Nanobody variants against an Alphaproteobacteria glycosyltransferase

The starting nanobody covered a helix and the neighbouring strands of a glycosyltransferase from Alphaproteobacteria. This surface had a hydrophobic centre, with a glutamate toward each end of the helix. All structures and effects described here were predicted, and none came from measurement.

Target sequence: MNRRPEGFEKPRIVPPAKQVPDLSFVIPAFNEAGNIARTVAQVEAHARRLVPSFEIIIVDDGSLDGTFEESRELCARYPLRVLRLSRNFGKEHAIMAGLERTVGSAVVILDADLQEPLFHLET

Starting nanobody: QVQLQESGGGLVQPGGSLRLSCAASGRNFSIKMASWFRQAPGKEREFVAVANWVRGARFYADSVQGRFTVSRDDAKNTVYLQMNSLKPEDTAVYYCAILVRVGPTRSEFYWGQGTQVTVSS

Structure prediction before any mutation:
């Protein structure tokens, strides 16, 4: 291990059931209260059918409504993390922040309202 | 403060190649991660590619996979997007974005101003 990310701790490796997730989902969100719970449920159900392991990262881009609170409440029910940005920086910035935190072998970027998949990214 | 200057855009025929550059200038920084976005006329900006040099990973949108490559030159603090086998649907303004380390525990995001790529006969 010749390099570590600035400000990050070394990840703990969990044997043998979960090493590296197959997919990381990045969901940038700004003022998406009322949509987040549905989106997470749909992503979780879909991902369970596709891969044995996954992670979900919601990036709250400084929302002014209840987006962060709804997202945080979902952490009790779903395997997800919520990143809160200090203010609205824009969708691309939120995507970058989420991508920095991913550890999966492939990445899917989704809009919070799920009208269309944004991107599917592979190594 | 870091400033970005994008270059390398232009007009090219279908099937051609271009290399975009995103040159970073400033003091006491290193590039940890870089991405490229593009915006075609009348469309929302979309994600193209990212390289995460801390993790050693590169990711590409499905529409460019196998045709585009992100790289960097650390000596020049410059990030590149090599674009091969260009298609008319690749026509867009391309923007680079970088995550730089500016202190022992601090990172910052910076955006370029955009460079036009036009793929047309």
């Amino acid at each position: 291990m010749n390099r570590r990310p600035e400000g990050f701790e070394k990840p703990r490796i969990v044997p043998p059931a979960k090493q590296v997730p197959d997919l990381s989902f990045v969901i940038p969100a700004f003022n998406e209260a009322g949509n987040i719970a549905r989106t997470v449920a749909q992503v979780e159900a879909h991902a369970r059918r596709l891969v044995p392991s996954f992670e979900i990262i919601i990036v709250d881009d400084g929302s002014l409504d209840g987006t962060f609170e709804e997202s945080r409440e979902l952490c009790a029910r779903y395997p997800l993390r919520v990143l809160r940005l200090s203010r609205n920086f824009g969708k691309e910035h939120a995507i970058m922040a989420g991508l920095e935190r991913t550890v999966g072998s492939a990445v899917v970027i989704l809009d919070a309202d799920l009208q269309e998949p944004l991107f599917h990214l592979e190594t | 403060q870091v400033q970005l200057q994008e270059s390398g855009g232009g007009l090219v025929q279908p099937g051609g190649s271009l290399r975009l550059s995103c040159a970073a200038s400033g003091r006491n920084f290193s590039i940890k991660m870089a991405s490229w976005f593009r915006q075609a006329p009348g469309k929302e900006r979309e994600f193209v590619a990212v390289a995460n040099w801390v993790r050693g990973a590169r990711f590409y949108a499905d529409s460019v996979q196998g045709r585009f490559t992100v790289s960097r030159d650390d000596a020049k603090n410059t990030v590149y997007l090599q674009m091969n086998s260009l298609k008319p649907e690749d026509t867009a303004v391309y923007y680079c974005a970088i995550l730089v380390r500016v202190g022992p525990t601090r990172s910052e995001f910076y955006w370029g101003q955009g460079t036009q790529v036009t793929v047309s006969s």

Numbering runs sequentially along each chain and follows no antibody scheme. At the start, binder Met33, Ser35 and Phe109 gathered around target Met96, binder Phe47 and Phe59 lay against the strands, and binder Lys32 paired with target Glu100. Every change was made in the binder, each time on the baseline, meaning the best design up to that point.

Variant 1. Thr105 to Asp, Arg106 to Asp and Phe109 to Leu were examined together, and the result was a predicted gain in binding over the starting design. In CDR3, leucine kept the phenylalanine's contacts with target His93 and Met96, while positions 105 and 106 had no lasting contact before or after. Binder Arg55 gained a hydrogen bond to the backbone of target Thr102. The contacts did not single out a cause, and all three changes entered the baseline.

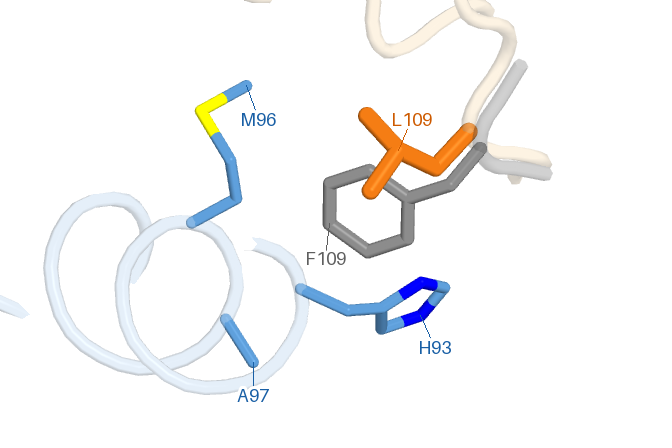
Phe109 to Leu beside target His93, Met96 and Ala97, with the old side chain gray, the new one orange and target residues blue. Only one of the repeated predictions is pictured each time, with dashes for its possible hydrogen bonds; the text counts only contacts that most of the models share.

Variant 2. Swapping in Lys32 to Arg, Ala57 to Val and Phe59 to Leu was predicted to leave a far weaker binder, with no reliable pose. In the baseline, Lys32 paired with target Glu100, Ala57 had no regular partner, and Phe59 in CDR2 covered target Ala106, Val107 and Leu121 through Thr123. Losing that broad ring may have been the main cost.

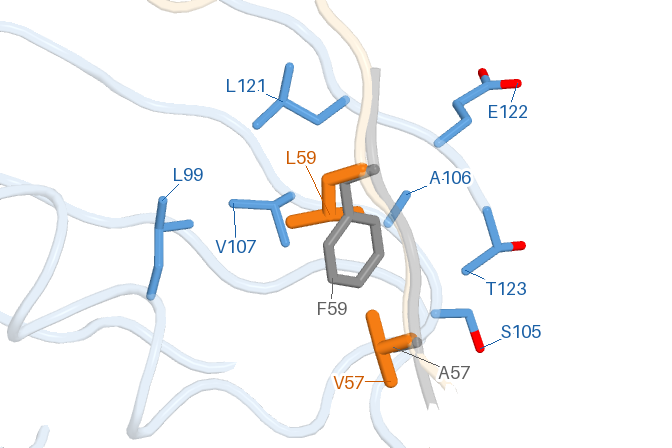
Phe59 to Leu and Ala57 to Val, laid onto the earlier pose near target Ala106, Val107 and Leu121.

Variant 3. Met33 to Leu with Ser107 to Pro probably improved binding, as modelled, and both were carried forward. Leu33 in CDR1 kept target Met96 and Glu100 but let go of target Leu99. Unlike the serine, Pro107 made a backbone hydrogen bond to target His93, perhaps because proline stiffened CDR3. The pose shifted, and binder Arg101 formed a salt bridge with target Glu100, binder Asp106 bonded to the backbone of target Ser86, and binder Leu99 reached target Met96. Framework contacts from binder Arg45 and Asp62 were lost.

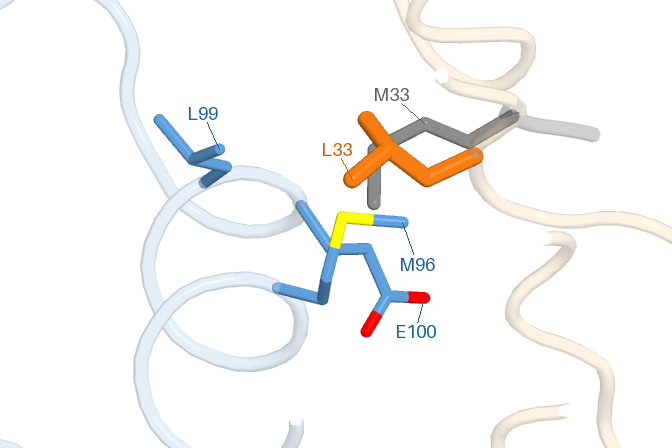
Met33 to Leu beside target Met96, Leu99 and Glu100.

Variant 4. With Asn52 to Lys, Pro107 to Gln and Glu108 to Leu in place, the target was predicted to be engaged about as well as by the baseline. Asn52 in CDR2 had only grazed the helix, whereas lysine hydrogen-bonded to target Leu99 and Thr102. Gln107 kept the backbone bond to target His93, and position 108 stayed marginal. Binder Arg101 lost its salt bridge and binder Arg55 some contacts, possibly cancelling the gains. The changes were not kept.

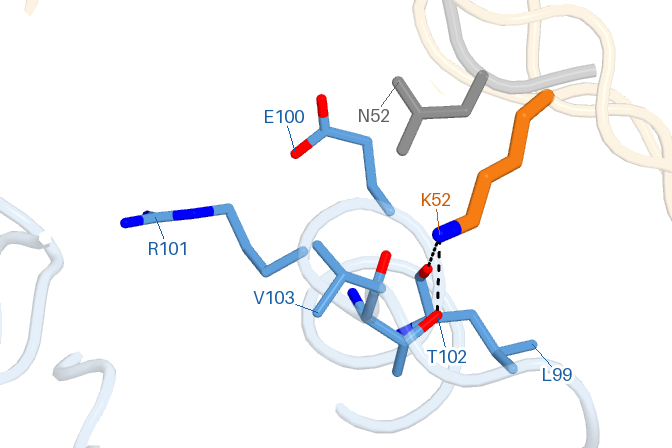
Asn52 to Lys beside target Leu99, Glu100 and Thr102.

Variant 5. In the presence of Phe59 to Arg, Leu99 to Phe and Asp106 to Asn, computed binding appeared greatly diminished, and no dependable pose emerged. In the baseline, Phe59 lay on target Ala106 and Val107, binder Leu99 on target Met96 and Glu100, and Asp106 at target Ser86. A charge over the hydrophobic strand was one plausible problem, but the changes could not be separated.

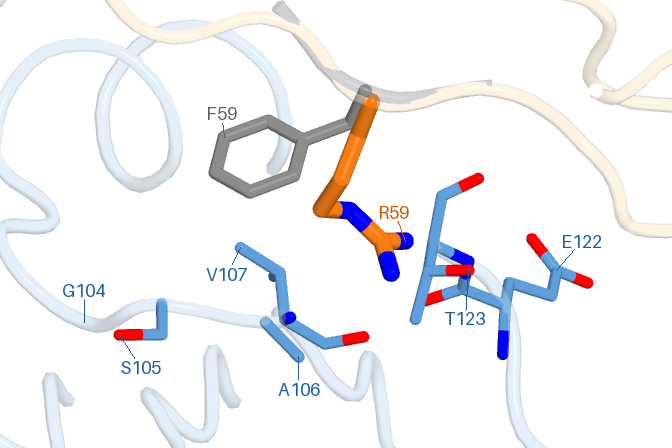
Phe59 to Arg, laid onto the earlier pose near target Ala106, Val107 and Thr123.

Variant 6. Phe59 to Tyr, Ala97 to Gly and Asp106 to Ser were assessed together and gave a large predicted loss relative to the baseline. Tyrosine still covered target Ala106 and Val107 and added hydrogen bonds to target Thr102 and Gly104. Glycine, like alanine, only brushed target Met96. Ser106 gave up the aspartate's hold on target Leu85, Ser86 and Phe89, which may have outweighed the new bonds, although glycine could also have loosened the base of CDR3.

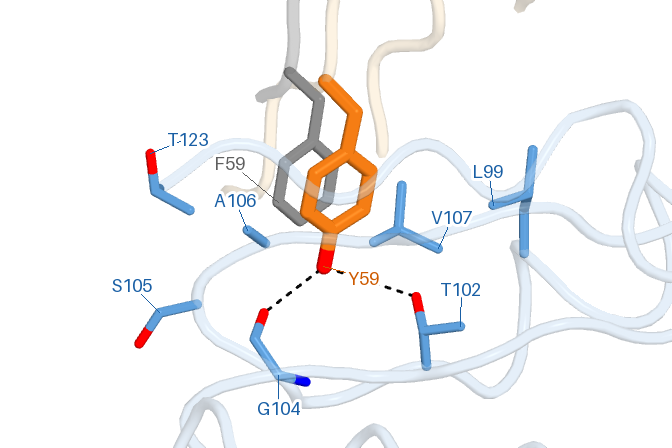
Phe59 to Tyr beside target Thr102, Gly104, Ala106 and Val107.

Variant 7. Introducing Arg101 to Lys, Asp106 to Tyr and Leu109 to Met left a much weaker binder in the prediction. Lysine kept the positive charge but not the salt bridge to target Glu100, and tyrosine merely skimmed target Ser86, where aspartate had made hydrogen bonds. Met109 retained target His93 and Met96 and added target Glu92, so the lost polar contacts seemed the likelier cause.

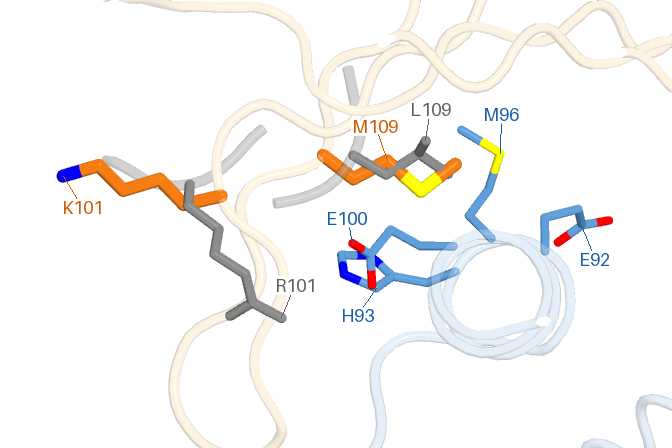
Leu109 to Met and Arg101 to Lys beside target Glu92, His93, Met96 and Glu100.

Variant 8. Arg55 to His, Leu99 to Ile and Glu108 to Arg probably impaired binding severely, according to the prediction, and the binder could not be placed with confidence. Arg55 had bonded to the backbone of target Thr102 and Gly104, binder Leu99 had rested on target Met96 and Glu100, and Glu108 had scarcely reached target His93. Without a pose, the cause remained open.

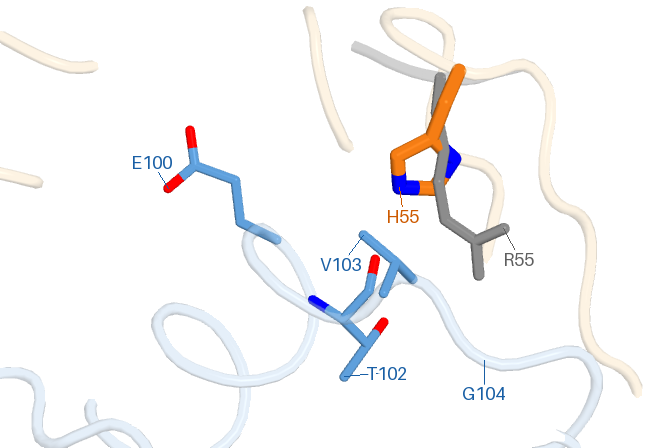
Arg55 to His, laid onto the earlier pose near target Thr102, Val103 and Gly104.

Variant 9. With Lys32 to Arg, Ser35 to Ala and Arg55 to Thr in place, the target was predicted to be engaged better than by the baseline. Lys32 had by then lost its contact, and arginine restored the salt bridge to target Glu100, perhaps helped by its broader charged group. Ala35 stayed against target Met96, offering it a less polar neighbour. Thr55 gave up the bonds to target Thr102 and Gly104, suggesting that these were dispensable here. All three changes joined the baseline.

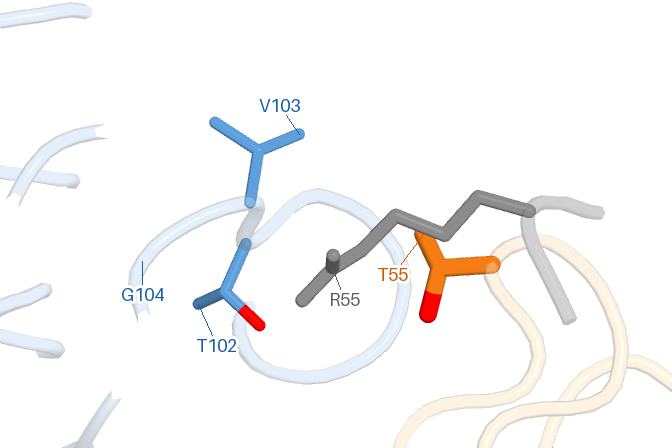
Arg55 to Thr beside target Thr102, Val103 and Gly104.

Variant 10. In the presence of Arg58 to Leu and Phe59 to Val, modelled binding appeared sharply reduced. Position 58 lost only a glancing contact with target Glu122 and Thr123. Of the wide strand patch under Phe59, valine reached just target Val107, and binder Phe47 came away from target Ile95, Met96 and Leu99. Valine was probably too small to stand in for the ring.

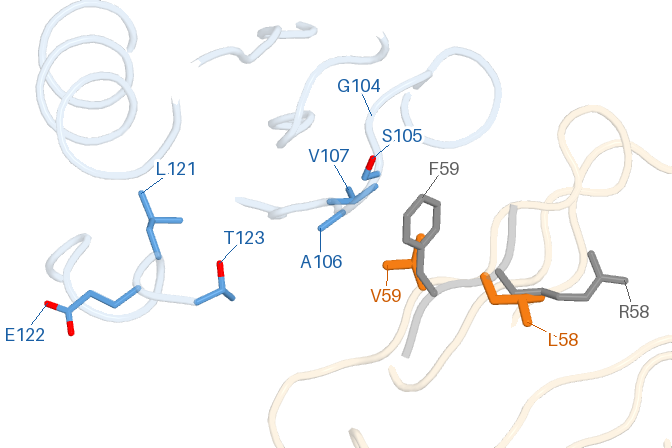
Phe59 to Val and Arg58 to Leu beside target Ala106, Val107 and Leu121 through Thr123.

Variant 11. Leu99 to Val and Glu108 to Gln were examined as a pair, and the result was a large computed loss in binding. The shorter valine kept target Met96 but no longer reached target Glu100, and Gln108 lost a faint contact with target His93. Binder Asp62 also lost its hydrogen bond to target His120. Poorer filling along the helix may have contributed, though these modest differences hardly explained the size of the drop.

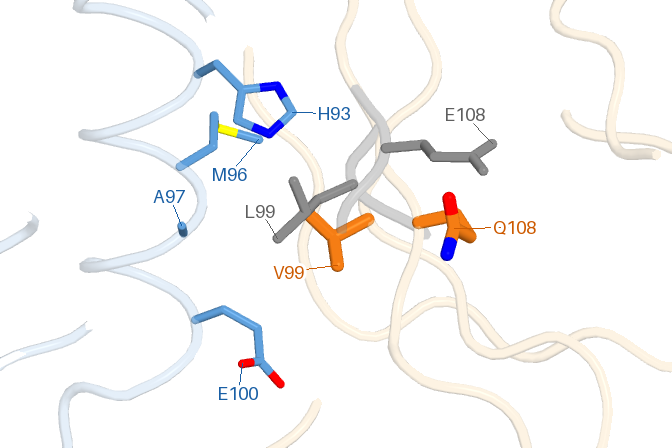
Leu99 to Val and Glu108 to Gln beside target His93, Met96 and Glu100.

Variant 12. Swapping in Pro107 to Asn and Leu109 to Phe was expected to make the nanobody a far weaker binder. Asn107 lost the backbone bond to target His93 and only grazed target Glu100, while Phe109 met target His93 and Met96 as leucine had. Binder Asn52 and Gln65 also lost bonds to the target backbone. Since glutamine had kept the His93 bond in variant 4, the loop's position may have mattered more than proline itself.

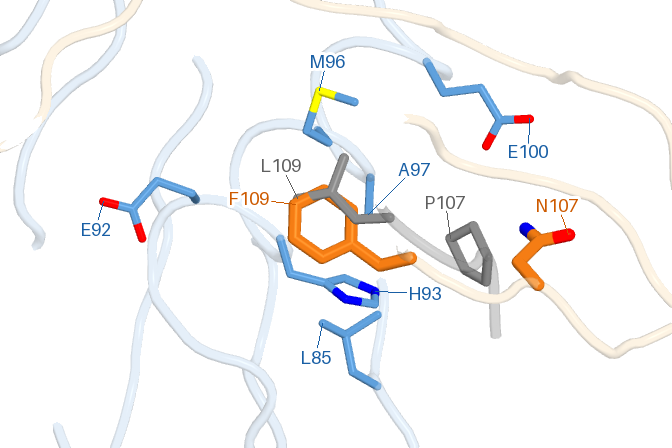
Leu109 to Phe and Pro107 to Asn beside target His93, Met96 and Glu100.

Variant 13. Phe59 to Ser, Leu99 to Phe and Arg101 to Ile probably weakened binding greatly, as computed. Serine traded the ring's packing for a hydrogen bond to the backbone of target Gly104, and isoleucine could not pair with target Glu100. Phe99 spread onto target His93 and Ala97 but left target Glu100. The pose shifted and binder Phe47 lost part of its footing, consistent with disruption across both helix and strands.

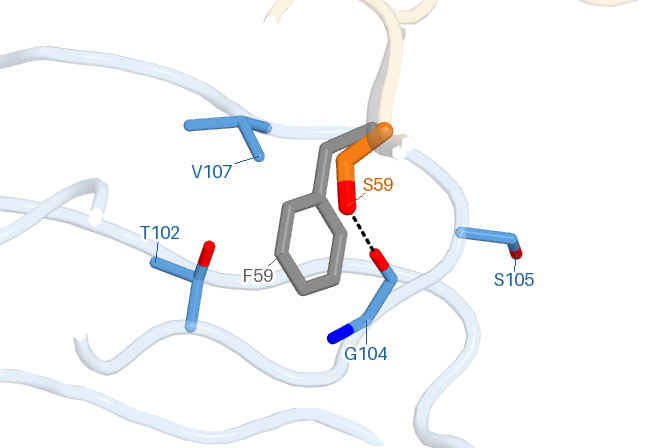
Phe59 to Ser near target Gly104, Ser105 and Val107, with the old binder laid onto the new pose.

Variant 14. With Arg58 to Tyr and Leu99 to Phe in place, the target was predicted to be engaged less well than by the baseline. Position 58 remained at the fringe, near target Glu122 and Thr123. Phe99 kept target Met96 and Glu100 and added target His93 and Ala97, but binder Phe37, Phe47 and Asn52 each gave up contact elsewhere. The larger ring may have gained its surface at their expense.

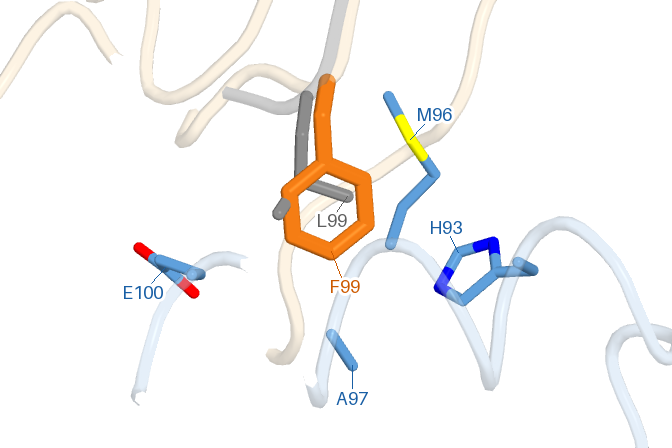
Leu99 to Phe beside target His93, Met96, Ala97 and Glu100.

Variant 15. In the presence of Arg58 to Tyr, Leu99 to Ile and Asp106 to Tyr, predicted binding appeared much diminished. Isoleucine preserved leucine's contacts with target Met96 and Glu100, but neither tyrosine settled against the target. The pose moved, and binder Phe47 left target Ile95 and Met96. As in variants 6 and 7, losing the aspartate's bonds to target Ser86 was a likely contributor.

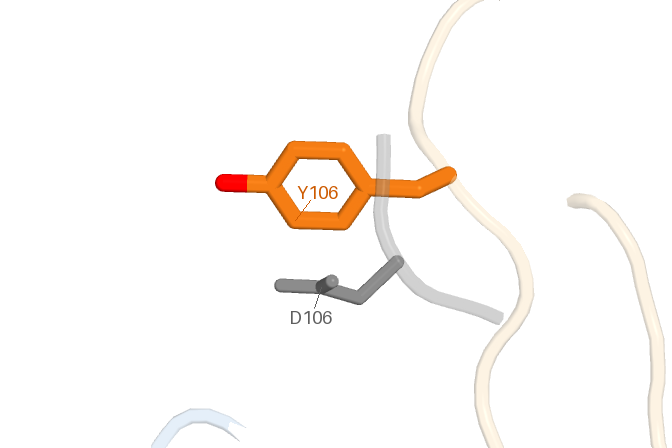
Asp106 to Tyr, with the old binder laid onto the new pose and no target residue near enough to draw.

Variant 16. Arg101 to Lys and Leu109 to Asn were evaluated together, giving a large predicted loss against the baseline. Lysine again failed to hold target Glu100. Asn109 stayed against target His93 and Met96 and added a hydrogen bond to the histidine. The missing salt bridge offered one explanation, and the cost of burying a polar amide beside methionine another.

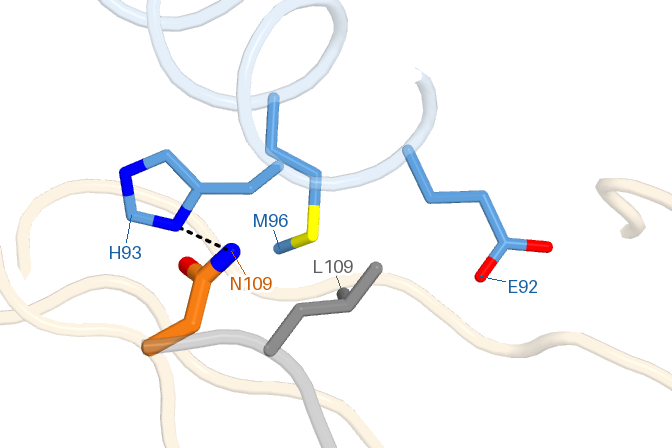
Leu109 to Asn beside target Glu92, His93 and Met96.

Variant 17. Introducing Arg32 to Pro, Ala97 to Leu and Arg101 to Ser was predicted to leave a far poorer binder, with no trustworthy pose. Both arginines had formed salt bridges with target Glu100, which neither replacement could do. Proline might also have distorted CDR1, and leucine might have crowded the spot where alanine lightly touched target Met96.

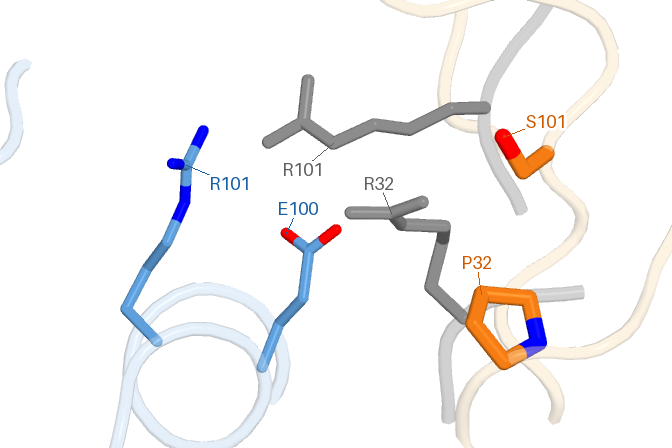
Arg101 to Ser and Arg32 to Pro, laid onto the earlier pose near target Glu100 and target Arg101.

Variant 18. Leu33 to Val, Val50 to Ala and Arg101 to Lys probably impaired binding heavily, as modelled. Val33 kept target Met96 and Leu99 and added target Glu100, while position 50 remained a marginal contact. Lysine once more lost the salt bridge, and binder Phe47 slipped off target Ile95 and Met96. The recurring pattern pointed to a need for arginine at binder position 101, though that change was never tested alone.

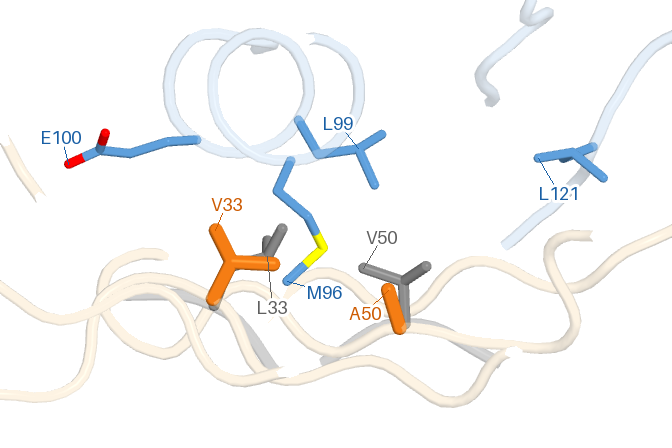
Leu33 to Val and Val50 to Ala beside target Met96, Leu99, Glu100 and Leu121.

The best design overall was variant 9, predicted to bind far better than the start and modelled with a confident interface. It carried Lys32 to Arg, Met33 to Leu, Ser35 to Ala, Arg55 to Thr, Thr105 to Asp, Arg106 to Asp, Ser107 to Pro and Phe109 to Leu.

Final nanobody: QVQLQESGGGLVQPGGSLRLSCAASGRNFSIRLAAWFRQAPGKEREFVAVANWVTGARFYADSVQGRFTVSRDDAKNTVYLQMNSLKPEDTAVYYCAILVRVGPDDPELYWGQGTQVTVSS

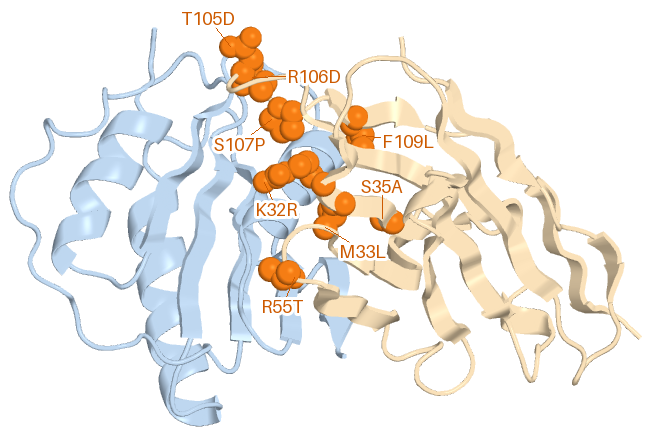
The whole final complex, with the target pale blue, the binder pale orange and side chains that differ from the start as orange spheres.

Because changes always came in groups, the preferences at single positions remained inferences. The predictions favored a snug hydrophobic cover for target Met96, built from binder Leu33, Ala35, Leu99 and Leu109 with framework Phe37 and Phe47. On the strands they favored phenylalanine at binder position 59, spanning target Ala106, Val107 and Leu121. Around this core they favored arginines at binder positions 32 and 101 for target Glu100, aspartate at binder position 106 for target Ser86, and a CDR3 backbone placed to bond with target His93, as it was with Pro107.

The predictions disfavored variants that put a smaller or more polar residue in place of binder Phe59, resized or reshaped binder Leu99, or replaced binder Asp106 or Arg101, even when lysine preserved the arginine's charge. Extra hydrogen bonds or packing brought no predicted gain when they came with the loss of these anchors.